Interviewer: The target is PH domain-containing protein DDB_G0287875 from Dictyostelium discoideum: SKGKSGWLLRKRPGRYDKLYSVSKADKYLRLYENEDTDNDPLYELSLENSIIELKQDLHLQLTLGNSERYIFTHESESEIVSWAQELQATMN

The starting nanobody is: AVQLQASGGGFVQPGGSLRLSCAASGFLFQSYQMGWFRQAPGKEREFVSDIDSLGVSLSYADSVKGRFTISRDNSKNTVYLQMNSLRAEDTATYYCARYESRDDAFDIWGQGTQVTVSS

Modelled complex:
């Protein structure tokens, strides 16, 4: 995988947090407050031993090796599908 | 069984502090976001604060911002609410709850702990 960058919506109680998301070949998904990726990410998620599931409601569930769960979505169907494909490819 | 046990409530004078704890058992605590709510007699239960699974994203009701701090310790399966500068209007039963993101709902609730702020 060559990586992917873009905005994702992360599910919170009754709302979504908009996070600038970056996946690279090092098998990390980094989530930033904004597009200025020179700052430290808010989250640095290891994809090692992770499970990616794209649900029928177009929510992407990421379950990390340590069992933490993150749920993402996007207003564009093609974009969330592309993210699911990218993250799965990065873990292979 | 899945359980949430809140504790740490009590009687305190205005301006005082209390630290609430909510111990979780029977589920994988680190997978869940958590929240605190409160209910005073004759009033509806209201949101106080929530925290995501890593403690990175937090939120607070306007009425408690700057005075209350939510935190969690995943190694102890516990979420906390530090309450400072307490006021009479903070008097309520405080409940912790587990957020199930798949349902966008708090699905498991503790029995609560009483906080009474009175001079």
């Amino acid at each position: 995988s060559k990586g992917k960058s873009g905005w994702l919506l992360r599910k919170r109680p009754g709302r979504y947090d908009k996070l600038y998301s970056v996946s690279k070949a090092d098998k990390y998904l980094r989530l930033y407050e904004n597009e200025d990726t020179d700052n430290d990410p808010l989250y640095e998620l290891s994809l090692e031993n992770s499970i990616i599931e794209l649900k029928q409601d177009l929510h992407l569930q990421l379950t990390l090796g340590n069992s933490e769960r993150y749920i993402f979505t996007h207003e564009s169907e093609s974009e969330i599908v592309s993210w699911a494909q990218e993250l799965q490819a990065t873990m292979n | 069984a899945v359980q949430l046990q809140a504790s740490g409530g009590g009687f305190v004078q205005p301006g005082g502090s209390l630290r609430l704890s909510c111990a979780a058992s029977g589920f994988l605590f680190q997978s869940y976001q958590m929240g605190w709510f409160r209910q005073a007699p004759g009033k509806e239960r209201e949101f106080v604060s929530d925290i995501d699974s890593l403690g990175v994203s937090l939120s607070y009701a306007d009425s408690v911002k700057g005075r209350f701090t939510i935190s969690r310790d995943n190694s102890k399966n516990t979420v906390y609410l530090q309450m400072n500068s307490l006021r009479a209007e903070d008097t309520a039963t405080y409940y912790c709850a587990r957020y199930e993101s798949r349902d966008d709902a708090f699905d498991i609730w503790g029995q609560g702990t009483q906080v009474t702020v009175s001079s």

Designer: All structures and binding effects here are computed predictions, not experimental measurements.

Interviewer: Numbering each chain sequentially, take histidine in place of binder Asp52 and glutamine in place of Leu58, both in CDR2. Asp52 forms a salt bridge with target Arg10, hydrogen-bonds to Tyr43 and rests against Arg12, which Leu58 grazes. What's the effect on binding?

Designer: Negative, and strongly so in the prediction. The binder has no reliable placement. Losing the acid beside target Arg10 may be responsible, but the substitutions aren't separated.

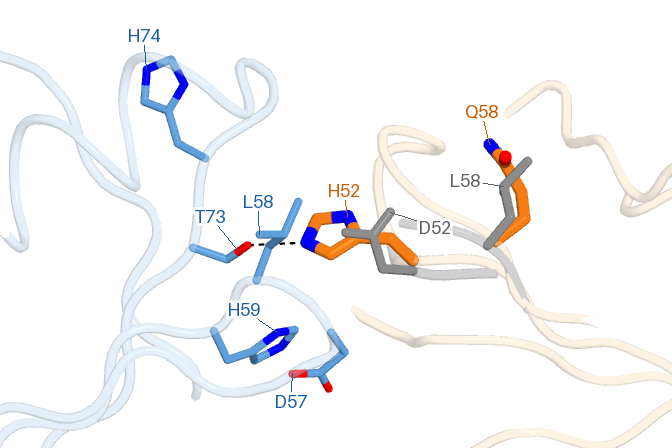
Histidine in place of Asp52 and glutamine in place of Leu58, with the old binder overlaid on the new pose, old side chains gray, new ones orange, and target Asp57, Leu58, His59, Thr73 and His74 blue. Dashes in these pictures mark polar contacts in a single prediction; only those that persist from model to model count as bonds in the text.

Interviewer: Again from the start, take glutamine in place of Ser59 and serine in place of Tyr99. Ser59, in CDR2, brushes target Arg12 and Arg15. Tyr99, in CDR3, lies against target Arg12 and Pro13 and hydrogen-bonds to the Arg12 backbone. Is binding worse or better?

Designer: Far worse, as predicted, with no convincing arrangement of the complex. Removing the aromatic ring could leave a gap, though the glutamine may also contribute.

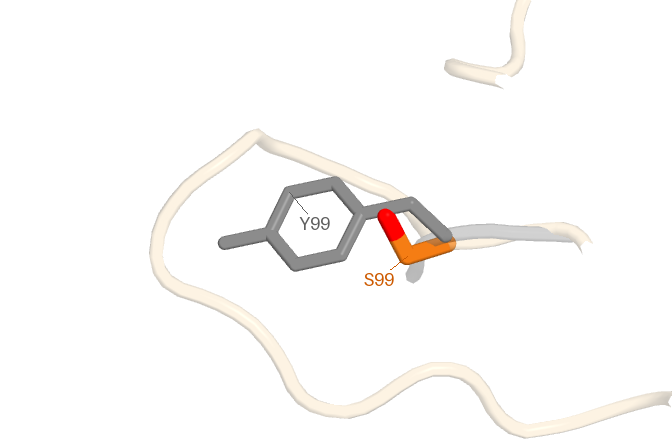
Serine in place of Tyr99, with the old binder overlaid on the new pose.

Interviewer: Tell me whether isoleucine in place of Leu58 and aspartate in place of Ser59 affect binding. Both old residues only skim the target's arginines.

Designer: They seem to: predicted binding improves. Asp59 forms salt bridges with target Arg12 and Arg15 and leans on Arg15, while Ile58 just brushes them. Charge pairing is a plausible reason, though neither substitution is isolated. This becomes the best design so far.

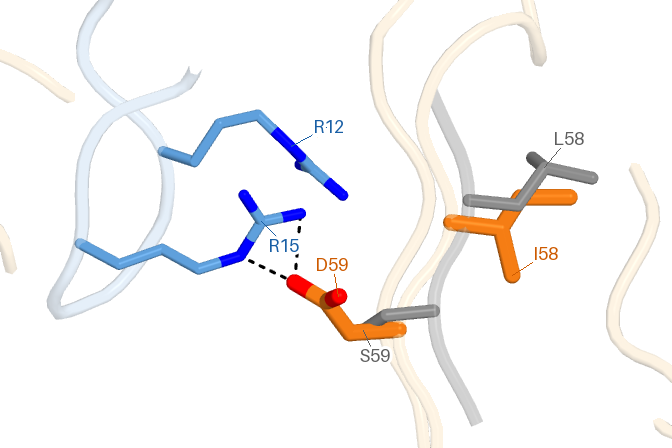
Aspartate in place of Ser59 and isoleucine in place of Leu58, with target Arg12 and Arg15.

Interviewer: On that design, take threonine in place of Ser57 and leucine in place of the lightly touching Ile58. Ser57, in CDR2, sits against target Arg12 and hydrogen-bonds to Arg12, Arg15 and Asp17. What's the effect?

Designer: Strongly negative, by prediction, and the binder's position becomes uncertain. Threonine's extra methyl might crowd a tight polar site, but the leucine could matter too.

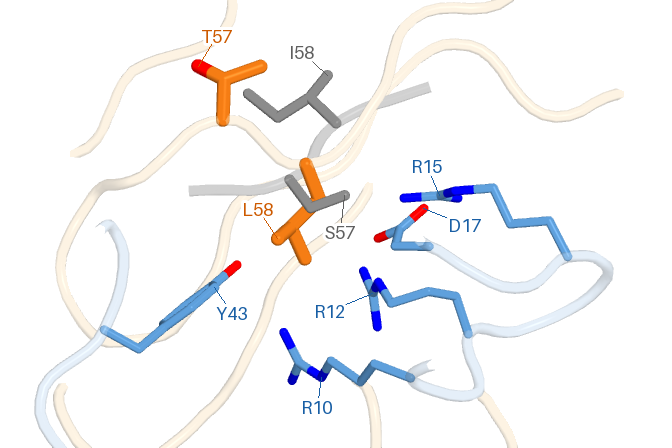
Threonine in place of Ser57 and leucine in place of Ile58, with target Arg10, Arg12, Arg15, Asp17 and Tyr43.

Interviewer: Is binding worse or better with alanine in place of Ser53, a CDR2 residue that grazes target Tyr70, together with leucine in place of Ile58?

Designer: Much worse, as modelled. No dependable pose emerges, and the faint contacts of the old residues don't explain why.

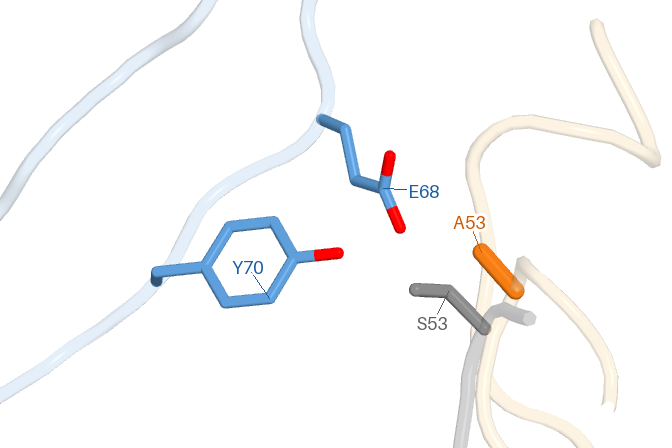
Alanine in place of Ser53, with target Glu68 and Tyr70.

Interviewer: Binder Asp59 pairs with target Arg12 and Arg15. Does asparagine in place of Asp59, along with leucine in place of Ile58, affect binding?

Designer: It seems to: predicted binding weakens sharply, and the binder can't be placed with confidence. Asparagine has aspartate's shape without its charge, so lost salt bridges are a reasonable suspect, alongside the leucine.

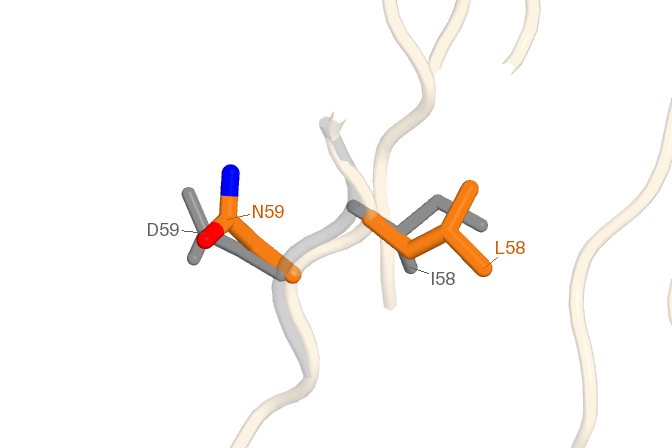
Asparagine in place of Asp59 and leucine in place of Ile58, with the old binder overlaid on the new pose.

Interviewer: In CDR1, Ser31 hydrogen-bonds to the backbone of target Ser67. What's the effect of glutamate in place of Ser31, again with leucine in place of Ile58?

Designer: Negative, by a large computed margin. The binder sits differently: Glu31 has no steady contact, while Leu58 rests on target Ser67 and forms backbone hydrogen bonds with Ser67 and Arg69. Glutamate may not fit where serine did. However, every variant restoring Leu58 has another substitution, so the blame remains unclear.

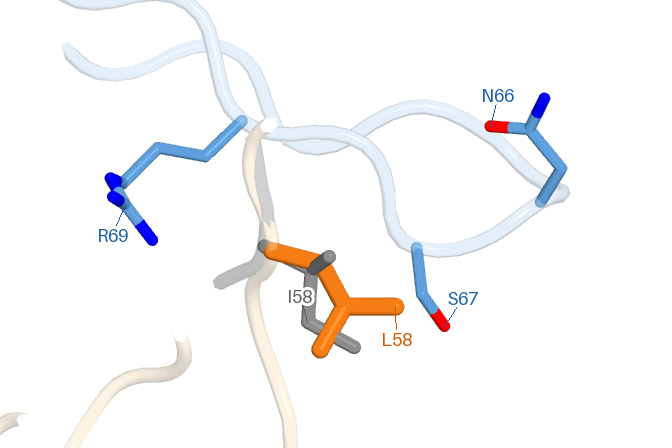
Leucine in place of Ile58, with the old binder overlaid on the new pose and target Asn66, Ser67 and Arg69.

Interviewer: In the best design so far, Gln30 of CDR1 only skims target Asn66 and Glu68. Is binding worse or better with isoleucine in place of Gln30?

Designer: Better, the prediction says. Ile30 settles against target Ser67 and Glu68, suggesting that a compact nonpolar side chain fits this edge more snugly. Elsewhere, binder Arg102 gains contact with target Ile71 but approaches the similarly charged Lys55. Ile30 is carried forward.

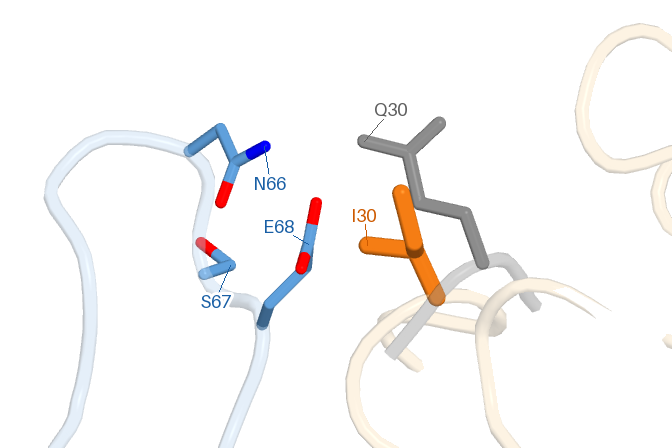
Isoleucine in place of Gln30, with target Asn66, Ser67 and Glu68.

Interviewer: Leu54 in CDR2 lies against target Glu68, and Ser101 in CDR3 hardly reaches target Lys11, Arg69 and Ile71. Tell me whether isoleucine in place of Leu54 and tryptophan in place of Ser101 affect binding.

Designer: They appear to: modelled binding improves. Ile54 contacts target Tyr43 as well as Glu68, and Trp101 spreads over target Lys55, His59 and Ile71. Binder Leu28 also meets target Ser67. The added packing probably outweighs what the binder loses: Tyr99's hydrogen bond to target Arg12, Glu100's salt bridge to Arg69, and Arg102's contact with Ile71. Both substitutions join the best design so far.

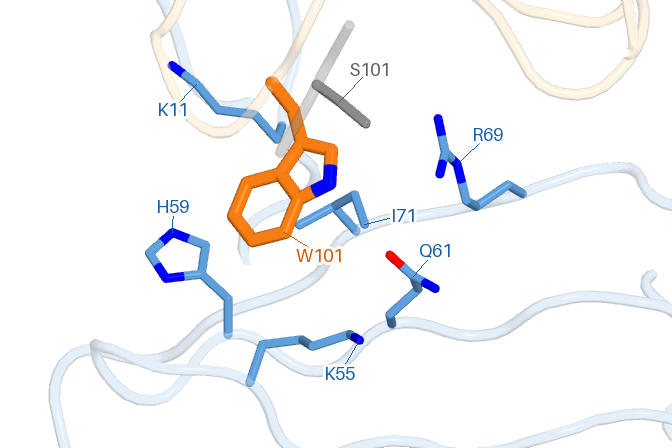
Tryptophan in place of Ser101, with target Lys11, Lys55, His59, Gln61, Arg69 and Ile71.

Interviewer: Binder Asp59 still pairs with target Arg12 and Arg15. What's the effect of asparagine in place of Asp59 alone?

Designer: Negative. The predicted loss is large, with no trustworthy pose. This isolates position 59 and suggests its charge matters, although the starting design does find a pose with neutral serine there.

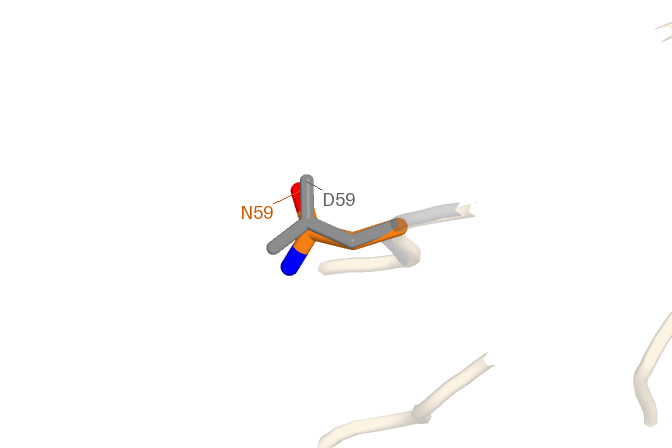
Asparagine in place of Asp59, with the old binder overlaid on the new pose.

Interviewer: Ile54 touches target Tyr43 and Glu68, while Ser57 bonds with target Arg12, Arg15 and Asp17. Is binding worse or better with asparagine in place of Ile54 and glutamine in place of Ser57?

Designer: Worse, as computed. Asn54 keeps those contacts and hydrogen-bonds to target Tyr70. Gln57 bonds to target Arg10, Asp17 and Tyr43, but the side-chain bonds to Arg12 and Arg15 disappear. Binder Ser53 gains contacts, while Asp52 loses its packing against target Arg10 and Arg12. Perhaps the new bonds can't repay a disturbed fit around the arginines.

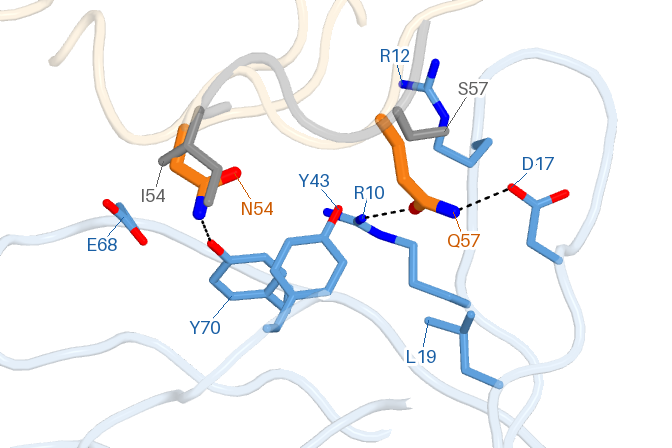
Glutamine in place of Ser57 and asparagine in place of Ile54, with target residues including Arg10, Arg12, Asp17, Tyr43, Glu68 and Tyr70.

Interviewer: Asp50 in CDR2 forms a salt bridge with target Arg12 and touches Pro13. Does serine in place of Asp50 affect binding?

Designer: It seems to: expected binding weakens greatly, leaving no reliable placement. Serine is shorter and neutral, so it probably can't hold that arginine as aspartate does.

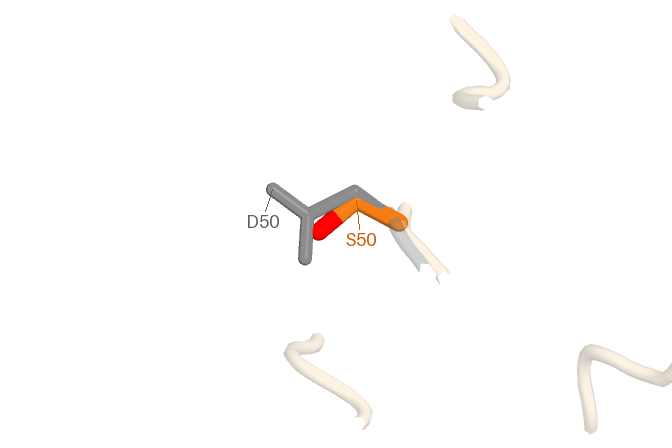
Serine in place of Asp50, with the old binder overlaid on the new pose.

Interviewer: What's the effect of phenylalanine in place of Trp101, which covers target Lys55, His59 and Ile71?

Designer: About neutral, by prediction. Phe101 keeps only the Ile71 contact, and binder Asp52 gains packing against target Tyr43. A smaller ring may be enough, but the best design so far retains tryptophan.

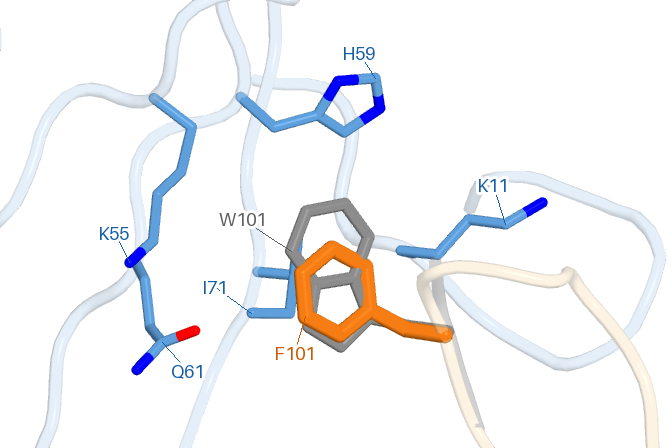
Phenylalanine in place of Trp101, with target Lys11, Lys55, His59, Gln61 and Ile71.

Interviewer: Take asparagine in place of Asp52 and serine in place of Trp101. Asp52 engages target Arg10, Arg12 and Tyr43, and Trp101 covers the patch around target Ile71. Is binding worse or better?

Designer: Far worse in the prediction, with no convincing pose. Earlier designs find a pose with Ser101, so I suspect the lost charge beside target Arg10, though losing the ring may add to it.

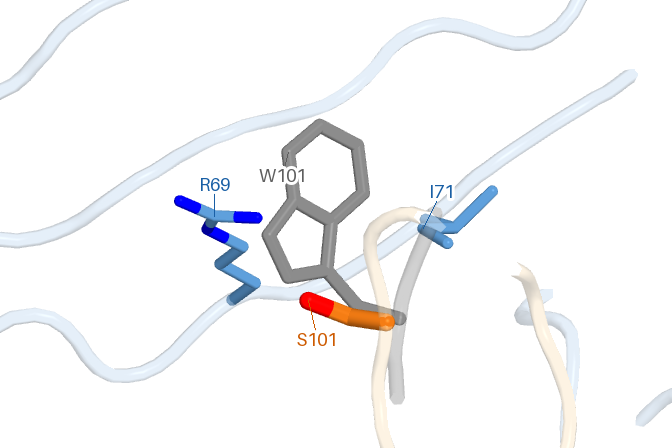
Serine in place of Trp101, with the old binder overlaid on the new pose and target Arg69 and Ile71.

Interviewer: Which design is best overall?

Designer: The one carrying Ile30, Ile54, Ile58, Asp59 and Trp101, predicted to bind far better than the start: AVQLQASGGGFVQPGGSLRLSCAASGFLFISYQMGWFRQAPGKEREFVSDIDSIGVSIDYADSVKGRFTISRDNSKNTVYLQMNSLRAEDTATYYCARYEWRDDAFDIWGQGTQVTVSS

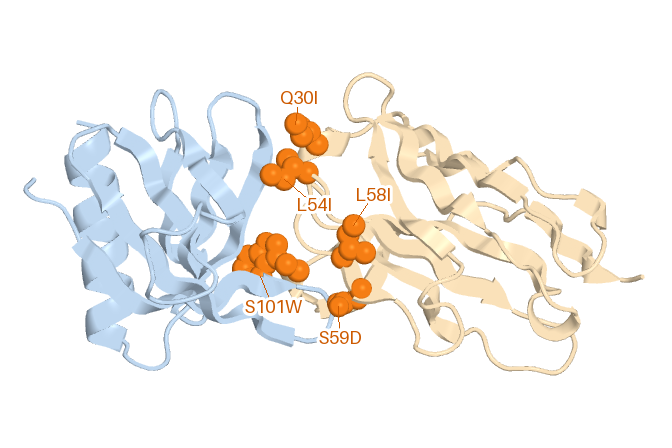
The whole final complex, with the target pale blue, the binder pale orange and side chains that differ from the start as orange spheres.

Interviewer: What does this target want from a binder?

Designer: The predictions favor acids facing target Arg10, Arg12 and Arg15: aspartates at binder positions 50 and 59, and probably 52, with a small hydrogen-bonding serine at 57. Binder Asp104 also pairs with target Lys11, though no variant tests it.

Around that charged core, they favor close packing: isoleucine at 30, a nonpolar side chain at 54, tyrosine at 99 against target Pro13, and tryptophan or phenylalanine at 101 against target Ile71. They argue most directly against neutralizing the binder's Asp50 or Asp59. Enlarging Ser31 or Ser57, shrinking Tyr99 and restoring Leu58 also look risky, though that evidence comes only from paired substitutions.